# A minibinder against a von Willebrand factor type A domain

A loop tyrosine is the landmark of this site on a von Willebrand factor type A domain protein from Prevotellaceae. Two helices of an 80-residue starting minibinder gather around it and extend across a helical valine and threonine to a loop arginine. Every structure and effect described here is computed, and none comes from a binding measurement.

Target sequence: MTTEGQEKTTTLWVLLDVSNCMRGATIESARNVLQQYVLSQLMMSGLKISLITFGNTASLLTDEPSAIEEFQLPEEFTIGGMCNLSDALSLCNNLIAQDDKILLLTKGYTTDSYGNQNHILDNDCHVVMLDSSSNRVPVTLSSYFSGRLKVYNMKEESLKELSVNLKCVIK

Starting binder sequence: NLPKDVEGARKVLRKLEEELRDTNDPSYKPELEHFWRHFRGKAEEASPEDAKYYRQYARDVLALYKEKFGADDEFARRAN

Predicted complex (target, then binder):
């Protein structure tokens, strides 16, 4: 029917907090979420994945999104610095397509640009609140994602819901 | 006027105050602890002029914490 309709391969953009607050058990929790509830659950889904880490600045892991089956998490992350979500969103915004999805893994306490609204994204966004049993969105995050933010905590039932929602065709 | 970082910090504090107006949701505890430590750290890094704002913001965060969660709370006692 359309000449372009079959080129739409959705990319999952993973924004991984690697700031100082992620040291120790928190970064390992983020790794476990990615391995157990994202990568393993999206095998053979047809989705692609790309990883942006952010501390003082954001870094793109690879130049191109990878098929889920080919993606490998780094064995170690360099942890440090401030939580500069604004830089991660800016980098992501330059690369992201309209139908792509965002998965943010963070403790949620960004310290970069206090209420800067320049990087609000319209894409479907999923946020895992690391070290939390609550779905409340921290004040600093809510300013970046108007109206399309789904929040998950570290309870197993919440993380299972993340897996389900990442597989769905989202409106 | 205020430097942009100081003004931004004030806006975060006012947003926290607004969100906590009608709730004692304990999920705010770690967020308030975070900003208390953060503003104290900013005060140590900042110019003497800017540091006075960050110190005041840290005091305001602690006051908000005590109002919502009590002065006898473990964090509130430590932060005094």
């Amino acid at each position: 029917m359309t000449t372009e309709g079959q080129e739409k391969t959705t990319t999952l953009w993973v924004l991984l907090d690697v700031s100082n607050c992620m040291r120790g058990a928190t970064i390992e929790s983020a790794r476990n979420v990615l391995q157990q509830y994202v990568l393993s659950q999206l095998m053979m889904s047809g989705l692609k994945i790309s990883l942006i880490t952010f501390g003082n600045t954001a870094s793109l892991l690879t130049d191109e999104p990878s098929a889920i089956e080919e993606f490998q998490l780094p064995e170690e992350f360099t942890i440090g610095g401030m939580c500069n979500l604004s830089d991660a969103l800016s980098l992501c915004n330059n690369l992201i397509a309209q139908d792509d999805k965002i998965l943010l893994l963070t403790k949620g306490y960004t310290t970069d640009s206090y209420g800067n609204q320049n990087h609000i994204l319209d894409n479907d966004c999923h946020v895992v609140m690391l070290d939390s049993s609550s779905n409340r969105v921290p004040v600093t995050l809510s300013s970046y994602f108007s109206g399309r933010l789904k929040v998950y905590n570290m309870k197993e039932e919440s993380l299972k819901e993340l897996s389900v929602n990442l597989k769905c065709v989202i409106k | 006027n205020l430097p942009k970082d100081v003004e931004g910090a004030r806006k975060v504090l006012r947003k926290l105050e607004e969100e906590l107006r009608d709730t004692n949701d304990p999920s705010y505890k770690p967020e308030l602890e975070h900003f208390w430590r953060h503003f104290r750290g900013k005060a140590e890094e900042a110019s003497p002029e800017d540091a006075k704002y960050y110190r005041q913001y840290a005091r305001d965060v602690l006051a908000l914490y005590k109002e919502k969660f009590g002065a006898d709370d473990e964090f509130a006692r430590r932060a005094n």

Each mutant is made from, and compared with, the baseline, meaning the best design so far. All substitutions are in the binder, and all residues numbered above 100 belong to the target.

## Helix 2 and its flanks

Tyr28Gln replaces a helix 2 ring that rests against target Arg136. The mutant is a poorer predicted binder, with no reliable placement on the target. The ring may give the arginine a flat surface that glutamine cannot match.

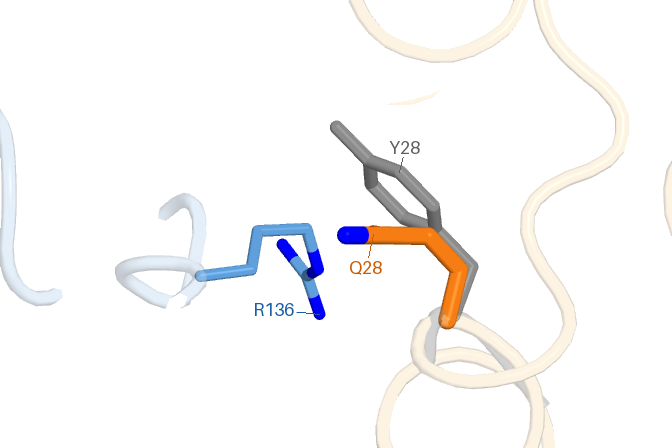
Tyr28Gln is overlaid on the baseline pose beside target Arg136, with the old side chain gray, the new one orange and the target residue blue. Throughout, dashed lines are the polar contacts of just the one model drawn; the text follows the consensus of the predictions, so the two can differ.

Glu19His and His34Asn alter a helix 1 contact with target Val139 and a helix 2 contact with target Tyr109, respectively. Together they are predicted to destabilize the complex. No dependable pose emerges, and their effects cannot be separated.

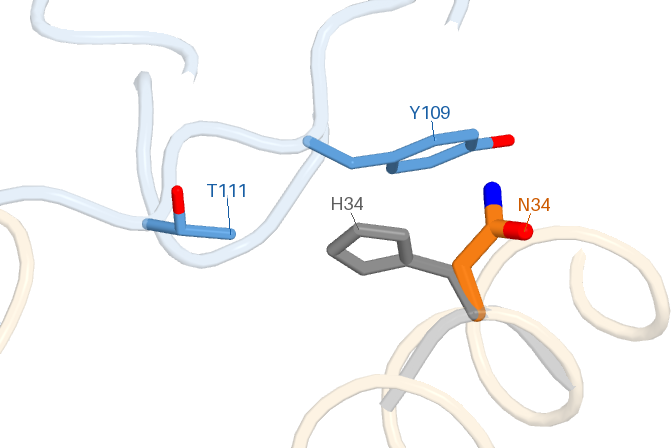
His34Asn is overlaid on the baseline pose near target Tyr109 and Thr111.

Pro30His and Phe39Ile both fall in helix 2, where the proline grazes target Tyr109 and the phenylalanine lies against the landmark Tyr114. The result is a poorer predicted binder whose position is uncertain. Loss of the aromatic pairing could contribute, as could the proline substitution.

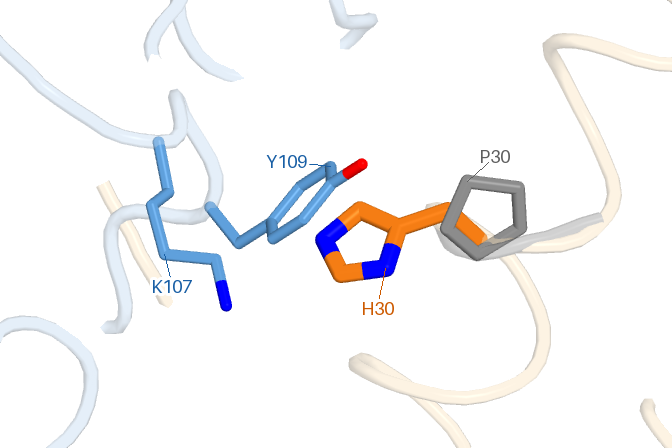
Pro30His is overlaid on the baseline pose near target Lys107 and Tyr109.

## Opposite Thr140 and Arg136

Phe35Ile exchanges the helix 2 ring that meets target Thr140 for a branched aliphatic group. It is predicted to stabilize the complex and enters the baseline. Ile35 keeps the Thr140 contact, although binder His38 loses its hydrogen bond to Tyr114. A more compact hydrophobic group probably fits better against the threonine.

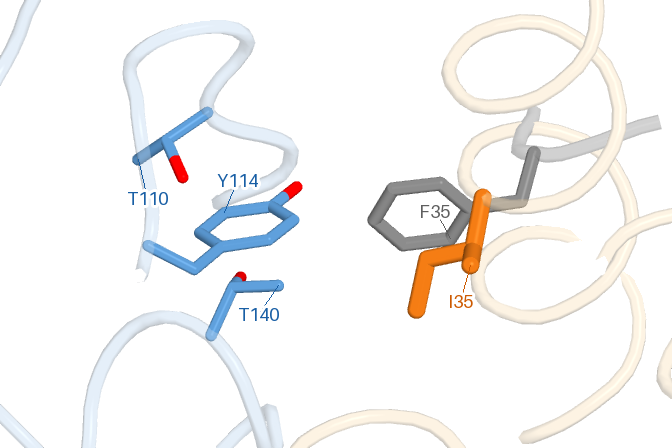
Phe35Ile is shown with target Thr110, Tyr114 and Thr140.

Ser27Gly removes a helix 2 serine that hydrogen-bonds to target Arg136 through both backbone and side chain, while Ile35Arg changes the contact with Thr140. This mutant is a far poorer predicted binder and cannot be placed with confidence. Burying a charge at position 35 may be costly, and glycine may loosen the helix.

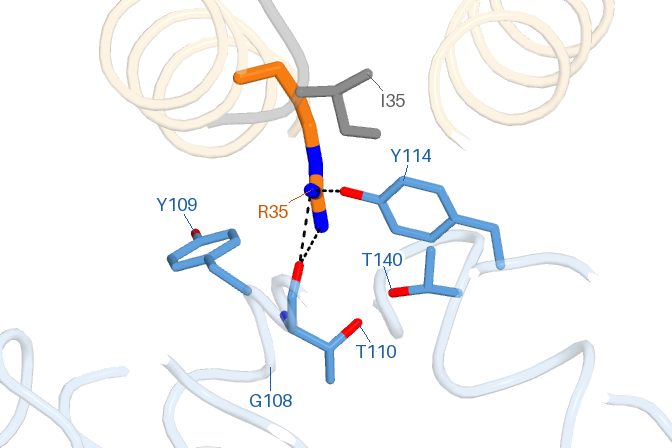
Ile35Arg is shown with target Tyr109, Thr110, Tyr114 and Thr140.

Ser27Phe puts a ring in place of that same hydrogen-bonding serine. The substitution is predicted to destabilize the complex. Phe27 lies along target Arg136, Val137 and Pro138, and binder Asp25 gains a salt bridge to Arg136. However, the arginine loses the serine's hydrogen bonds, its salt bridge with binder Glu31 and its contact with binder Tyr28. The gains apparently fall short of these losses.

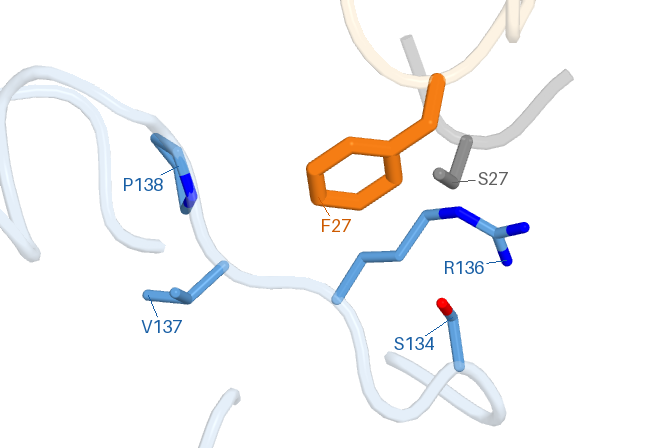
Ser27Phe is shown with target Arg136, Val137 and Pro138.

Ile35Asn swaps the isoleucine against target Thr140 for an amide of similar size. A much poorer predicted binder results, without a trustworthy pose. Since the size changes little, the position appears to need nonpolar character.

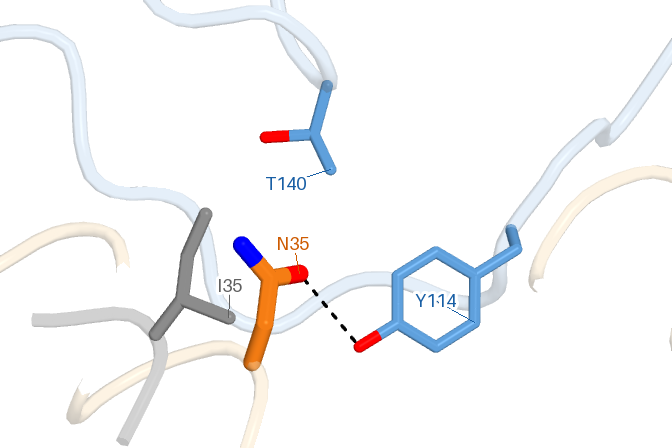
Ile35Asn is shown with target Tyr114 and Thr140.

## Across the two helices

Gly8Arg adds a side chain where helix 1 only brushes target Tyr114 and Gly115, and Ser27Phe again replaces the serine bonded to Arg136. The double mutant is a better predicted binder, and both substitutions are carried forward. Arg8 reaches target Gln117 and Tyr144 and hydrogen-bonds to Ser143 and the Thr140 backbone. Phe27 again covers Arg136 through Pro138, and binder Asp25 takes over the salt bridge from Glu31. Because Ser27Phe alone is unfavorable on the same baseline, the gain points to Arg8, whose long reach probably supplies a new anchor.

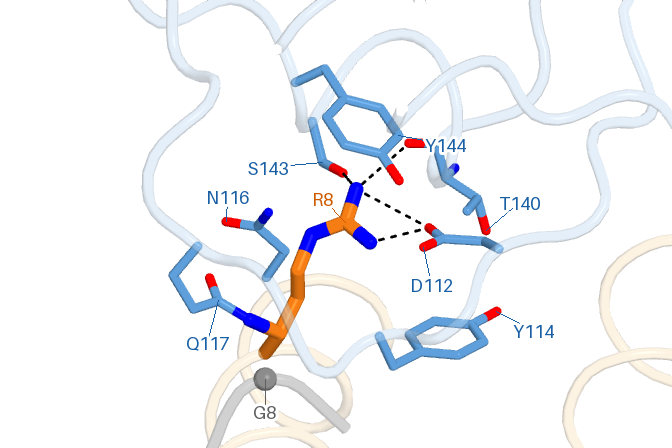
Gly8Arg is shown with target Tyr114, Gln117, Thr140, Ser143 and Tyr144, with the old binder overlaid on the new pose.

Phe27Leu and Ile35Ala shrink the ring along target Arg136 through Pro138 and the isoleucine that now only skims Tyr114 and Thr140. They are predicted to destabilize the complex greatly, leaving no well-defined arrangement. Helix 2 may be left with too little hydrophobic bulk, though either substitution could be responsible.

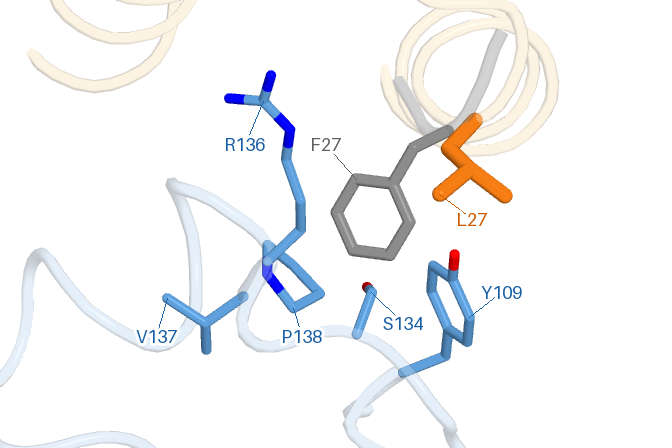
Phe27Leu is overlaid on the baseline pose near target Arg136, Val137 and Pro138.

Val12His changes a helix 1 contact with target Thr140, and Phe27Met replaces the ring on the Arg136 loop. This mutant is a far poorer predicted binder, and its placement is unresolved. Histidine may be too large and polar for the valine's space, or flexible methionine may cover the loop less well.

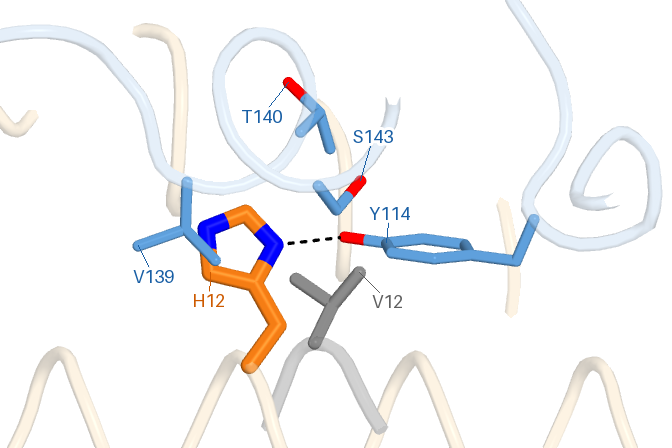
Val12His is shown with target Tyr114, Val139, Thr140 and Ser143.

## Around Tyr114 and Ser143

Asp5Glu lengthens a helix 1 side chain that leans on target Tyr114. It is predicted to destabilize the complex. Glu5 keeps that contact and adds a hydrogen bond to the tyrosine's backbone, while binder Ile35 settles against Thr140, so the contacts do not explain the result.

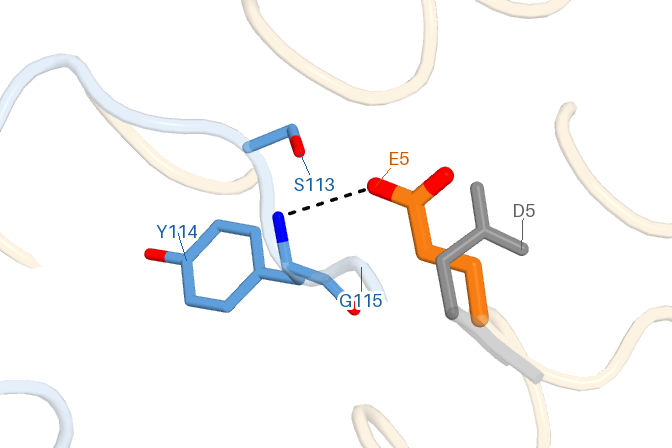
Asp5Glu is shown with target Ser113, Tyr114 and Gly115.

Arg8Thr shortens the side chain that spans target Gln117, Thr140, Ser143 and Tyr144. The mutant is a much poorer predicted binder. Thr8 reaches only Tyr114 and Gly115, and binder Asp5 and Phe39 lose touch with Tyr114. This supports the idea that arginine's length and hydrogen bonds secure helix 1.

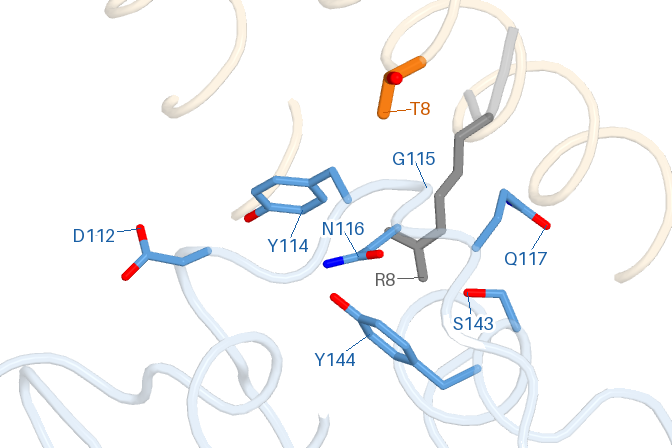
Arg8Thr is shown with target Tyr114, Gly115, Gln117, Ser143 and Tyr144.

Arg8Val removes the same arginine, while Asp25Lys reverses the charge of the binder loop residue paired with target Arg136. The pair is predicted to destabilize the complex severely, and no reliable pose is found. Valine cannot make the arginine's side-chain hydrogen bonds, and lysine may repel Arg136, so both plausibly contribute.

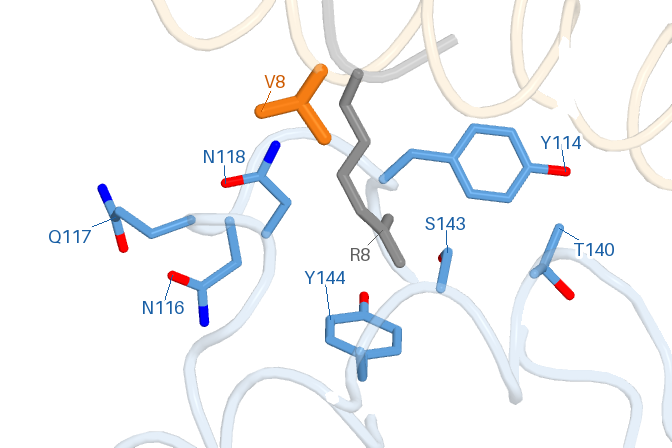
Arg8Val is shown with target Tyr114, Gln117, Thr140, Ser143 and Tyr144.

Asp5Ser places a small, neutral residue where aspartate meets target Tyr114. It gives a far poorer predicted binder. Ser5 has no lasting contact with the target, and binder Arg8 loses its hold on Ser143 and Tyr144. The aspartate may therefore help position the arginine.

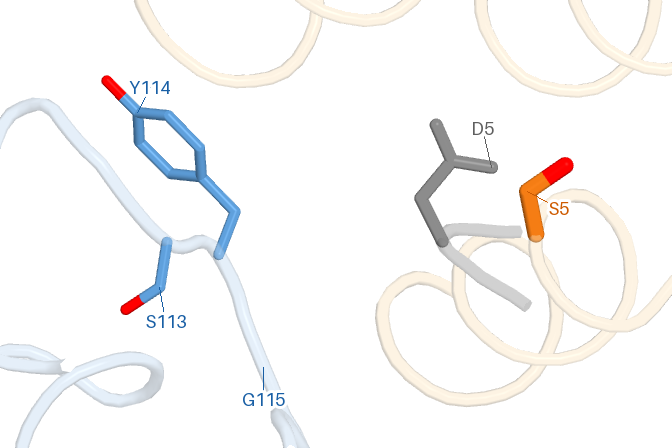
Asp5Ser is shown with target Ser113, Tyr114 and Gly115.

Lys15Leu changes a helix 1 residue lying against target Val139, and His38Phe changes a helix 2 residue against Ser113 and Tyr114. The combination is predicted to stabilize the complex greatly and becomes the baseline. Leu15 touches both Val139 and Ser143, while Phe38 rests on Tyr114. Binder Ala9 also meets that tyrosine, and Phe39 leaves it. Nonpolar side chains probably cost less to bury against a valine and an aromatic ring, but neither substitution can be credited alone.

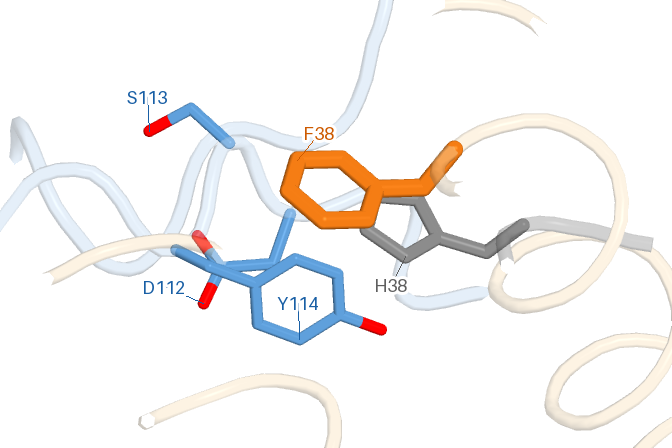
His38Phe is shown with target Asp112, Ser113 and Tyr114.

## The interface as a whole

The best design carries Gly8Arg, Lys15Leu, Ser27Phe, Phe35Ile and His38Phe. It is a far better predicted binder than the starting design, with a confidently modelled interface.

Its sequence is: NLPKDVERARKVLRLLEEELRDTNDPFYKPELEHIWRFFRGKAEEASPEDAKYYRQYARDVLALYKEKFGADDEFARRAN

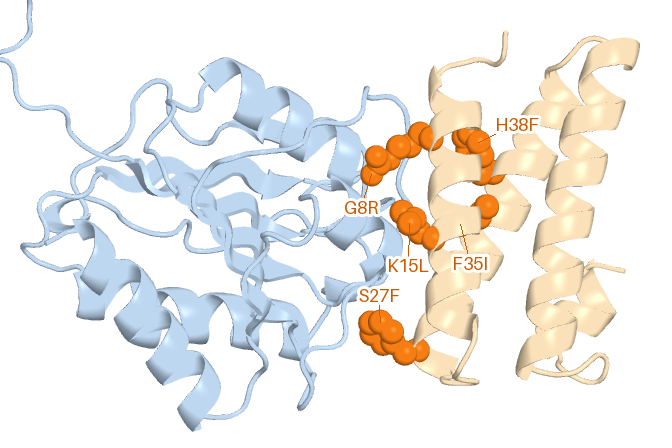
The whole complex is shown with the target pale blue, the binder pale orange and the side chains that differ from the start as orange spheres.

The predictions favor a largely nonpolar face over target Tyr114, Val139 and Thr140. Binder Ala9, Val12 and Phe38 surround the tyrosine, and Leu15 and Leu16 cover the valine. At position 35, isoleucine is preferred to both phenylalanine and asparagine.

Polar contacts frame this face. Binder Arg8 hydrogen-bonds to target Ser143, Glu31 to the backbones of Val139 and Thr140, and His34 to the backbone of Asp112, while Asp25 forms a salt bridge with Arg136. Phe27 covers the Arg136 loop, but appears in an improved design only alongside Arg8.

The predictions disfavor shortening Arg8, trading Asp5 for glutamate or serine, making position 35 polar and, at least in the starting design, replacing Tyr28 with glutamine. They favor hydrophobic side chains of suitable size at the center, held between a long arginine at one end and an acidic partner for the target's arginine at the other.